Engineer: The target is the bacterial putative septation protein SpoVG.

Target sequence: MEVTEVKVFPVQEDRLKAYVTITFDHCFVVRDLKVISGNNGLFVAMPSKKRKDGTYRDMAHPLNNETRQMIESKVLEEYQKEIQKKL

Starting minibinder: HKKLILRVVRTLERLAKDPNLETATDAFEGMDYIAIPGSDKDFKKAVMSLLDKLANSKDSYVRDRAYMVIIHVAKNQ

A model of the two together, with the target as the first chain:
Amino acid sequence: MEVTEVKVFPVQEDRLKAYVTITFDHCFVVRDLKVISGNNGLFVAMPSKKRKDGTYRDMAHPLNNETRQMIESKVLEEYQKEIQKKL
Amino acid sequence: HKKLILRVVRTLERLAKDPNLETATDAFEGMDYIAIPGSDKDFKKAVMSLLDKLANSKDSYVRDRAYMVIIHVAKNQ
């Protein structure tokens, strides 16, 4: 399973840096990932839905750290490229 | 009541560090649920203390996930 496309949509907010859409194997799209500025640098949050009781539930998430790190690396790499295009 | 809170907190901490991220994600969801407005104040306080501890974890998933739960709880206040 490979990330075959990353689309980054930067925003001008404090902690939230971008919305992200990823495509796997040219055939499956996940939207609403986020690049977040945390206390130890940037990280990637999975898309989540706020439930009626106020709690949040991930709509998609990796099952192991290897997959999580692969997704995070691909997303953050593309984020850096996107912000360097600036003007 | 106090013993139950400590047992729940220990269990949540152990599950949050599980290498199976479905298990770990479920544990963080449980912490979010306990921290909603109107929940038992002693449970909420204990879970918020656990989240602060986990936000200082060396494990980047645990640290980042705890941070997101804290943000979500703050938005519900």

All structures and binding outcomes here are computed predictions, not measurements.

The first candidate is R65N+H72I. Binder Arg65 forms a salt bridge with target Asp58, and binder His72 rests against target Tyr56. Does the pair help, hurt or do nothing?

Analyst: It is predicted to hurt badly. No reliable bound arrangement emerges. Losing the salt bridge may contribute, but the two mutations' effects can't be separated.

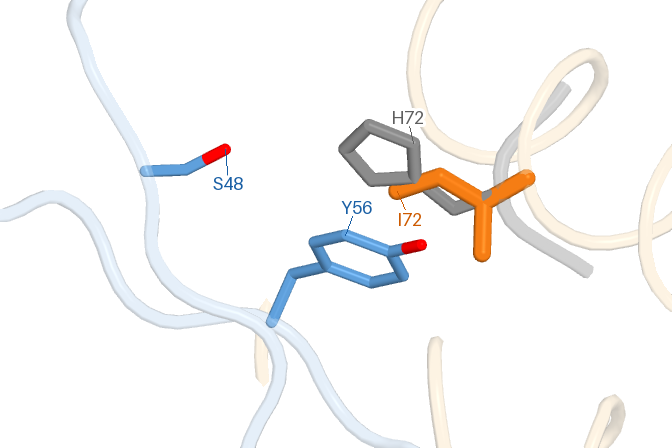
H72I is shown by target Ser48 and Tyr56, with the old side chain gray, the new one orange and target residues blue. Here and below, any dashes link polar atoms that lie close in one sampled model; the description keeps to bonds found in a majority of the models.

Engineer: Binder Asp64 touches target Phe43 near the like-charged Glu72, and binder Asn76 hydrogen-bonds to target Lys50 and the Gly54 backbone. True or false: D64L+N76E binds less tightly than the parent sequence.

Analyst: True, predicted binding is far weaker. The binder's placement becomes uncertain, so no new contacts explain the loss.

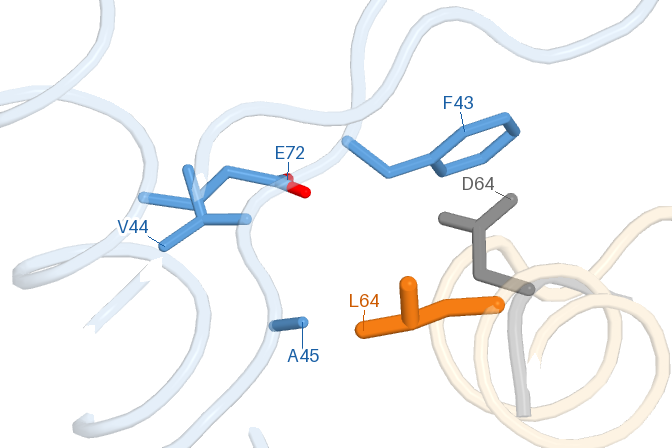
D64L is shown with target Phe43, Val44, Ala45 and Glu72.

Engineer: Judge D64I alone, at that same spot beside target Phe43 and Glu72. Does binding drop?

Analyst: Yes, modelled binding drops steeply, with no dependable pose. Removing a like charge sounds attractive, but this site may tolerate a bulkier, nonpolar side chain poorly.

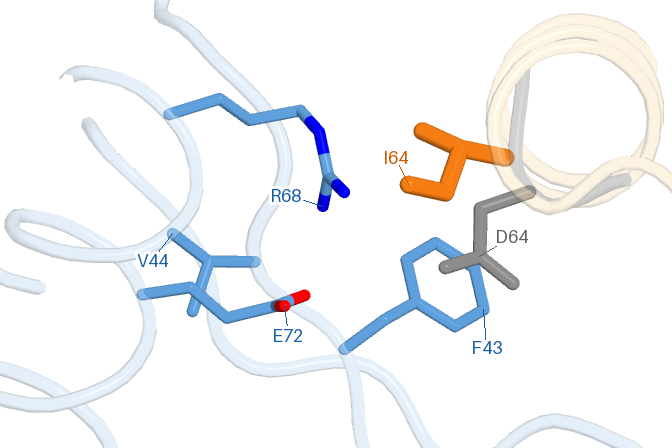
D64I is shown with target Phe43, Val44, Arg68 and Glu72.

Engineer: I36Y+D64F changes binder Asp64 along with binder Ile36, which grazes target Asp53 and Thr55. Is it a better binder than the parent sequence?

Analyst: No, it is predicted to be far poorer, without a settled pose. That fits a dislike of bulk at position 64, though I36Y may share the blame.

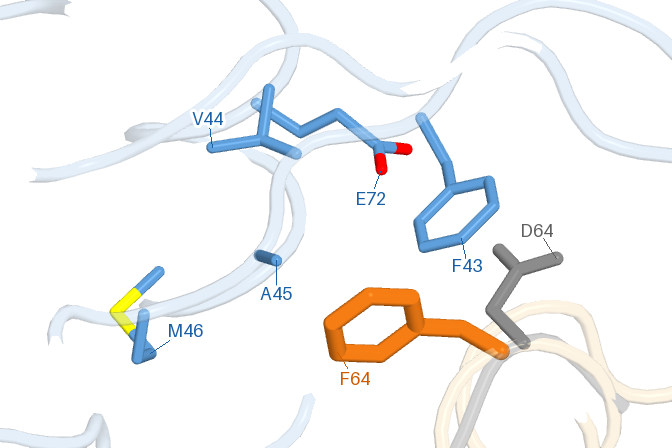
D64F is overlaid on the parent's pose, with target Phe43, Val44, Ala45, Met46 and Glu72.

Engineer: What is the expected outcome of I36E, at that light contact with target Asp53 and Thr55?

Analyst: Probably diminished binding. The pose is uncertain, so repulsion from target Asp53 is only a guess.

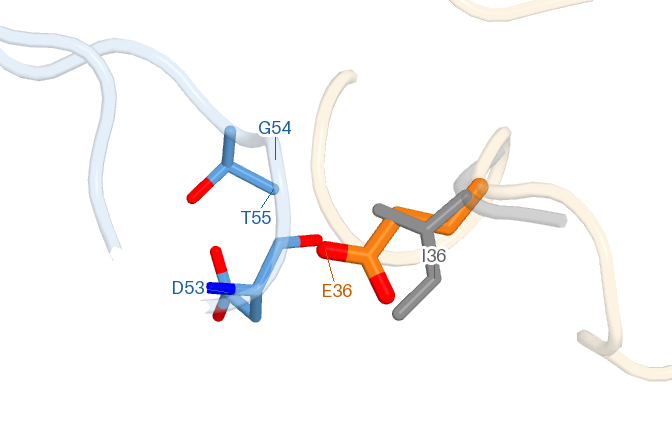
I36E is shown with target Asp53, Gly54 and Thr55.

Engineer: Binder Lys75 just brushes target Tyr56. Rate K75D: helpful, harmful or neutral?

Analyst: Helpful in the prediction, so it enters the parent sequence. Asp75 lightly contacts target Lys50, and a negative charge plausibly suits that neighbor better than another lysine does.

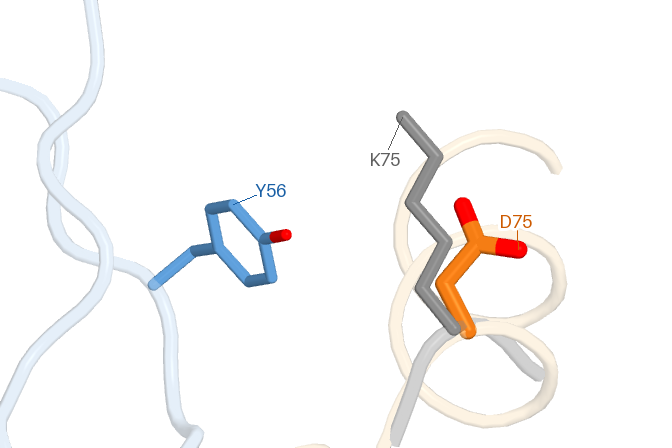
K75D is shown with target Tyr56.

Engineer: Binder Pro19 skims target Leu63 and Asn64. Binder Glu29 lies against target Arg57 and hydrogen-bonds to the backbone of the like-charged Asp58. True or false: P19H+E29M weakens binding.

Analyst: True, as modelled. His19 keeps the faint loop contacts, while Met29 still meets target Arg57 but loses the backbone bond. That loss may be the cost, although neither mutation is isolated.

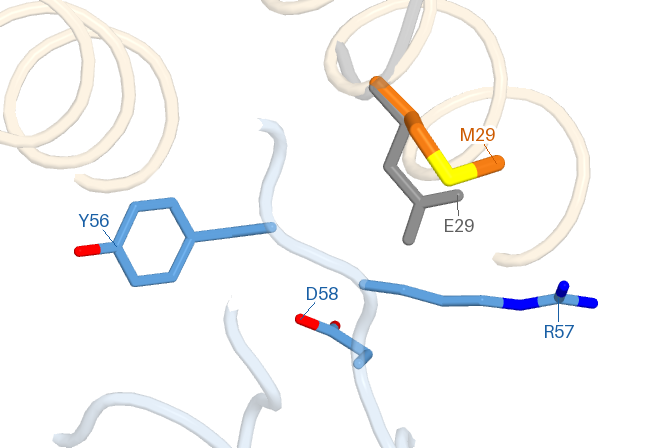
E29M is shown with target Tyr56, Arg57 and Asp58.

Engineer: E29Y+D32E changes the same Glu29 and binder Asp32, which touches target Thr55 and hydrogen-bonds to the Tyr56 backbone. Does binding drop?

Analyst: No, predicted binding climbs, and both mutations carry forward. Tyr29 keeps the contact with target Arg57 and the Asp58 backbone bond, without the like charge. Glu32 keeps its predecessor's interactions and adds packing against target Tyr56. Either change, or both, could explain the gain.

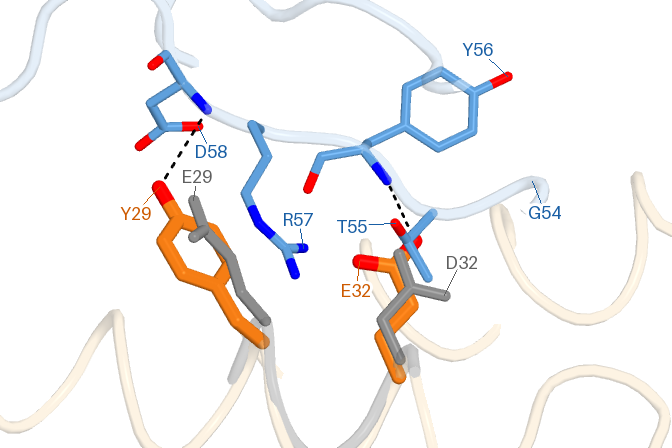
E29Y+D32E is shown with target Gly54, Thr55, Tyr56, Arg57 and Asp58.

Engineer: Binder Asp64 and Tyr67 both touch target Phe43, and the tyrosine also reaches target Arg15 and Gly38. Is D64S+Y67Q a better binder than the parent sequence?

Analyst: No, it is computed to be poorer. Both new residues still touch target Phe43, Gln67 hydrogen-bonds to the target's Asn39 backbone, and binder Met68 gains contact with target Ala45. These may not compensate for the lost aromatic ring, though the serine could also be responsible.

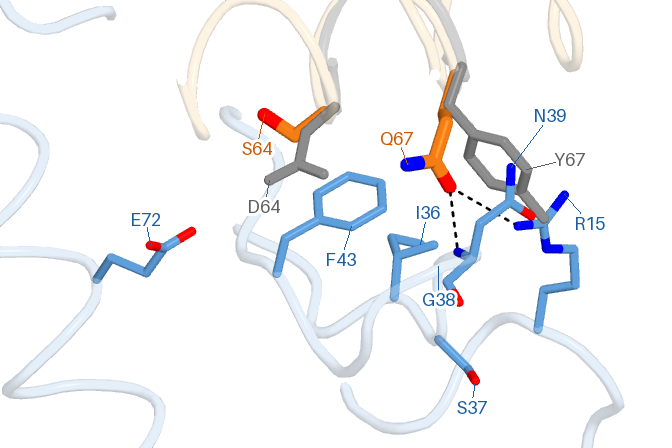
D64S+Y67Q is shown with target residues including Arg15, Gly38, Asn39, Phe43 and Glu72.

Engineer: Binder Arg63 leans on target Asn40. What is expected of R63V?

Analyst: Probably weaker binding. Valine hardly reaches target Asn40, which suggests that length matters here.

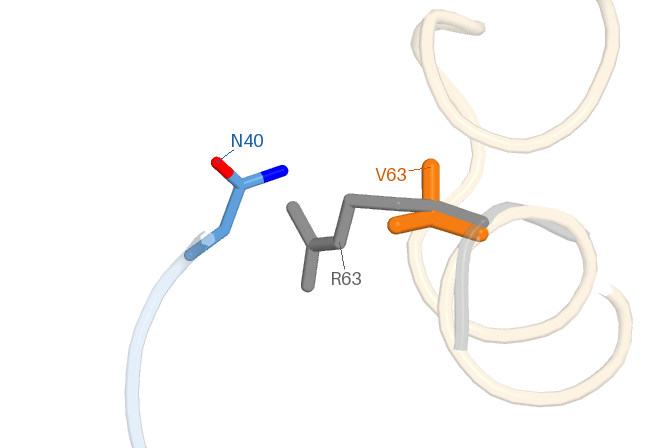
R63V is shown with target Asn40.

Engineer: Rate R65V, which replaces the binder's salt-bridge partner for target Asp58.

Analyst: It hurts predicted binding. Val65 makes no stable target contact, and binder Ile71 loses its packing against target Arg15. The charge pair probably helps hold this helix in place.

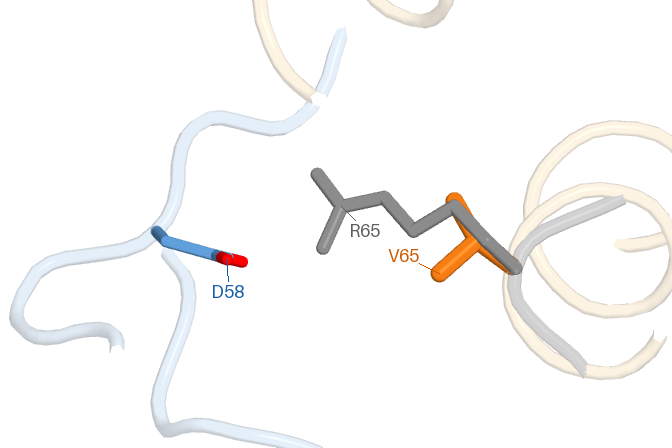
R65V is shown with target Asp58.

Engineer: Binder Glu32 sits against target Thr55 and Tyr56, bonding to the latter's backbone. True or false: E32I binds less tightly than the parent sequence.

Analyst: True, by a large predicted margin, and no trustworthy pose remains. Isoleucine's side chain cannot hydrogen-bond, so an anchor is probably lost.

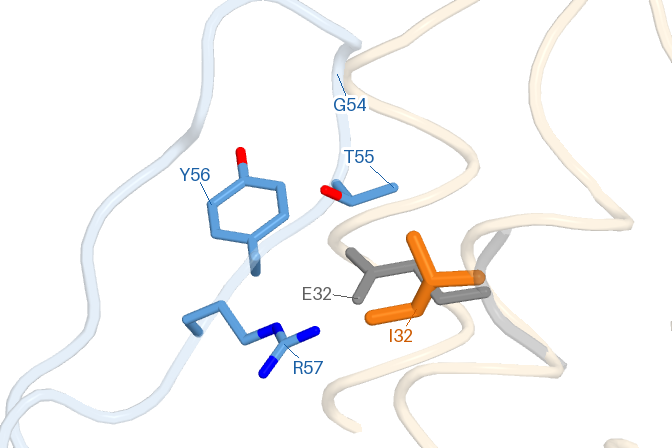
E32I is shown with target Gly54, Thr55, Tyr56 and Arg57.

Engineer: Judge R65Q+H72R, at the binder's salt bridge to target Asp58 and its contact with target Tyr56. Does binding drop?

Analyst: Yes, computed binding drops. Gln65 has no lasting partner, while Arg72 stays on target Tyr56 and hydrogen-bonds to Ser48. Binder Glu22 and Ile36 gain contacts with target His61 and Thr55, respectively, and binder Asn76 trades packing against target Gly54 for a bond to Lys50. The missing salt bridge seems to outweigh these additions.

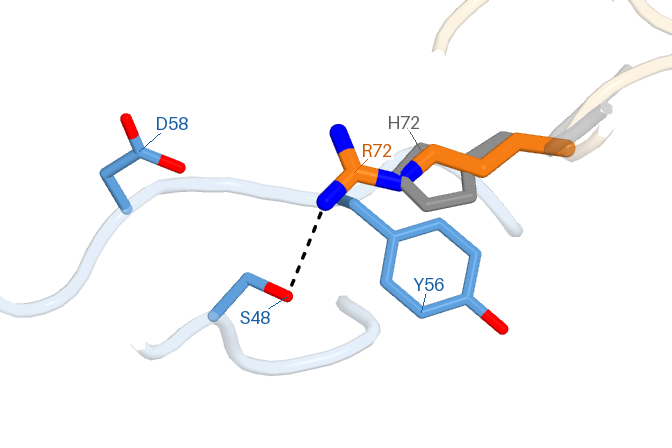
H72R is shown with target Ser48, Tyr56 and Asp58.

Engineer: Binder Tyr33 rests on target Thr55. Does Y33H make a better binder?

Analyst: No, they're predicted to be on par, so the parent sequence stays. His33 only grazes target Asp53 and Thr55, suggesting that close packing here matters little.

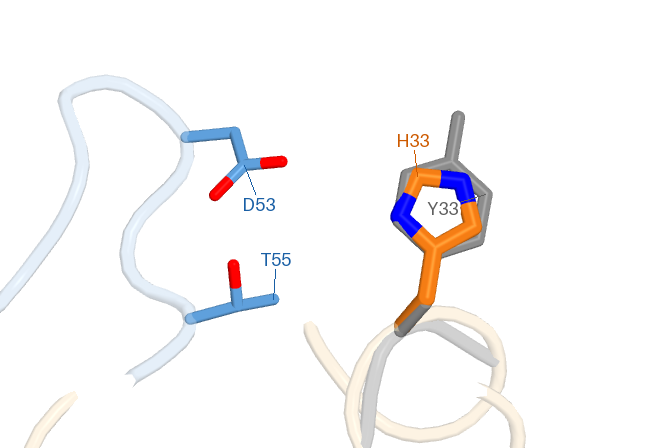
Y33H is shown with target Asp53 and Thr55.

Engineer: Binder Arg65 pairs with target Asp58, and binder Ile71 contacts target Arg15. What is the expected outcome of R65L+I71P?

Analyst: Probably much weaker binding, with no clear placement on the target. Leucine cannot form the salt bridge and proline tends to disrupt helices, so both may contribute.

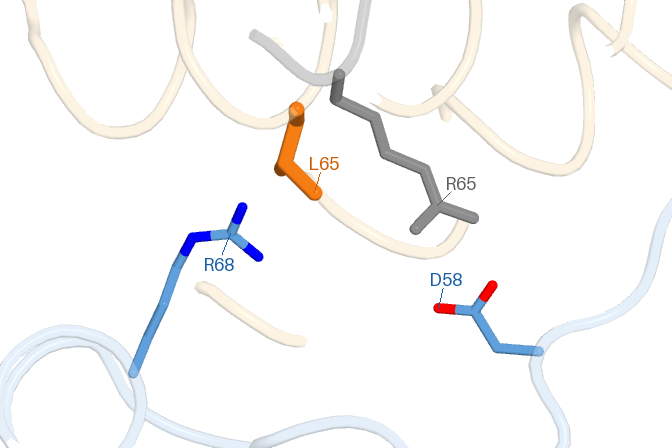
R65L is shown with target Asp58 and Arg68.

Engineer: Rate H72R alone, where binder His72 meets target Tyr56.

Analyst: Neutral in the prediction, so it isn't kept. Arg72 retains that contact and bonds to target Ser48, while binder Asn76 bonds to target Lys50. Extra hydrogen bonds need not bring a gain. This also points to R65Q as the likely liability in R65Q+H72R.

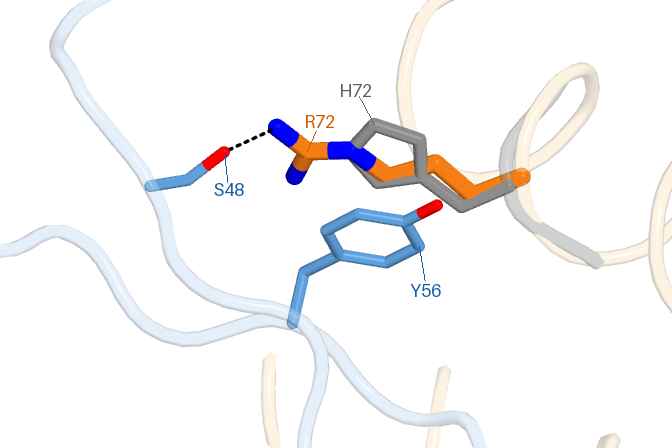
H72R is shown with target Ser48 and Tyr56.

Engineer: Binder Asp64 sits by target Phe43 and Glu72, and binder His72 by target Tyr56. True or false: D64Y+H72W weakens binding.

Analyst: True, modelled binding falls sharply and the pose is unresolved. It matches the other bulky replacements at position 64, though the tryptophan's share is unknown.

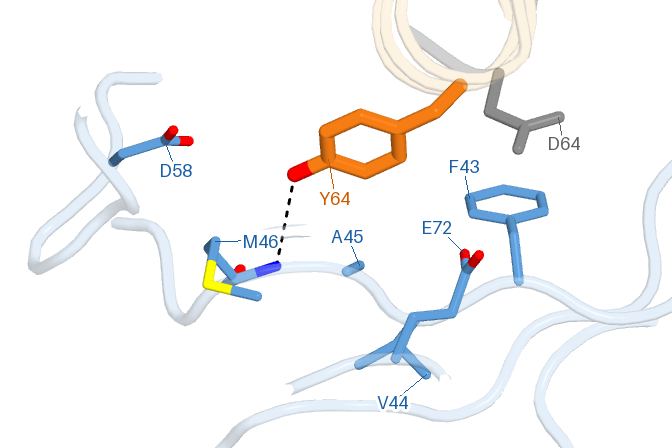
D64Y is shown with target Phe43, Val44, Ala45, Met46, Asp58 and Glu72.

Engineer: Binder Pro37, in the second helix, has no consistent target contact. Judge P37V: does binding drop?

Analyst: No, it is predicted to climb, and the mutation is kept. Val37 meets target Asp53, and binder Ile36 settles against target Gly54 and Thr55. Removing proline may let the helix fit this stretch more closely.

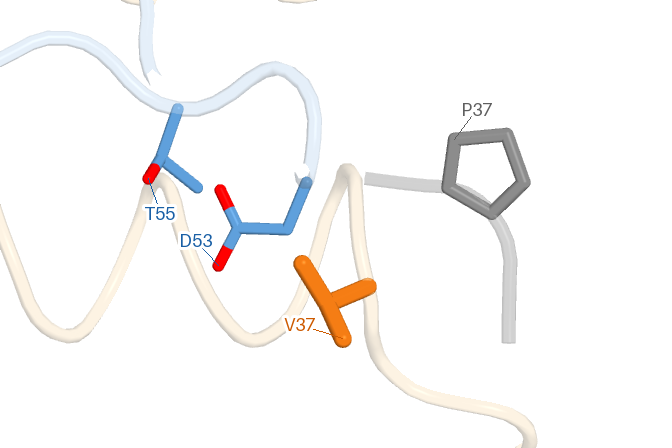
P37V is shown with target Asp53 and Thr55, the earlier binder overlaid on the candidate's pose.

Engineer: Which design ranks best overall?

Analyst: The one carrying E29Y+D32E+P37V+K75D, whose predicted binding is far better than the start's. In its confidently modelled interface, binder Asp75 forms a salt bridge with target Lys50 and a hydrogen bond to target Tyr56.

Final sequence: HKKLILRVVRTLERLAKDPNLETATDAFYGMEYIAIVGSDKDFKKAVMSLLDKLANSKDSYVRDRAYMVIIHVADNQ

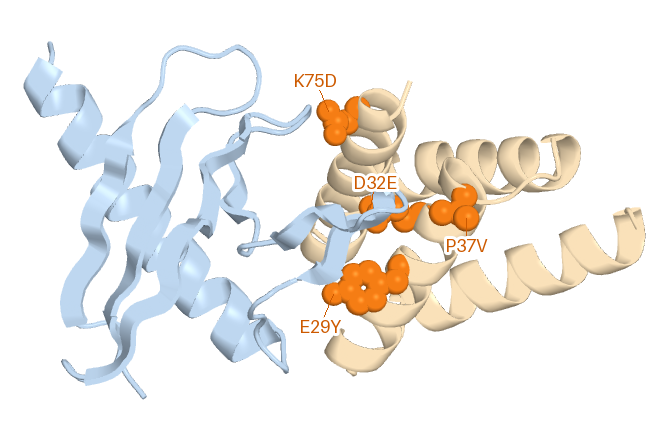
The whole final complex shows the target in pale blue, the binder in pale orange and side chains that differ from the start as orange spheres.

Engineer: What does this target want from a binder?

Analyst: On the binder's second helix, the predictions favor side chains that hydrogen-bond to the target backbone at Tyr56 and Asp58, as Glu32 and Tyr29 do, and valine over proline at 37.

On the fourth helix, they favor complementary charges, with binder Arg65 facing target Asp58 and binder Asp75 facing target Lys50. They also favor the long Arg63 reaching target Asn40, and keeping Asp64 and Tyr67 beside target Phe43. Binder Leu21, Ser60, Tyr61 and Met68 make contacts too, but no candidate tests them.

Histidine at binder position 33 and arginine at 72 appear tolerated. The predictions argue against bulky hydrophobic or aromatic residues at 64, isoleucine at 32, glutamate at 36 and giving up the salt bridge at 65.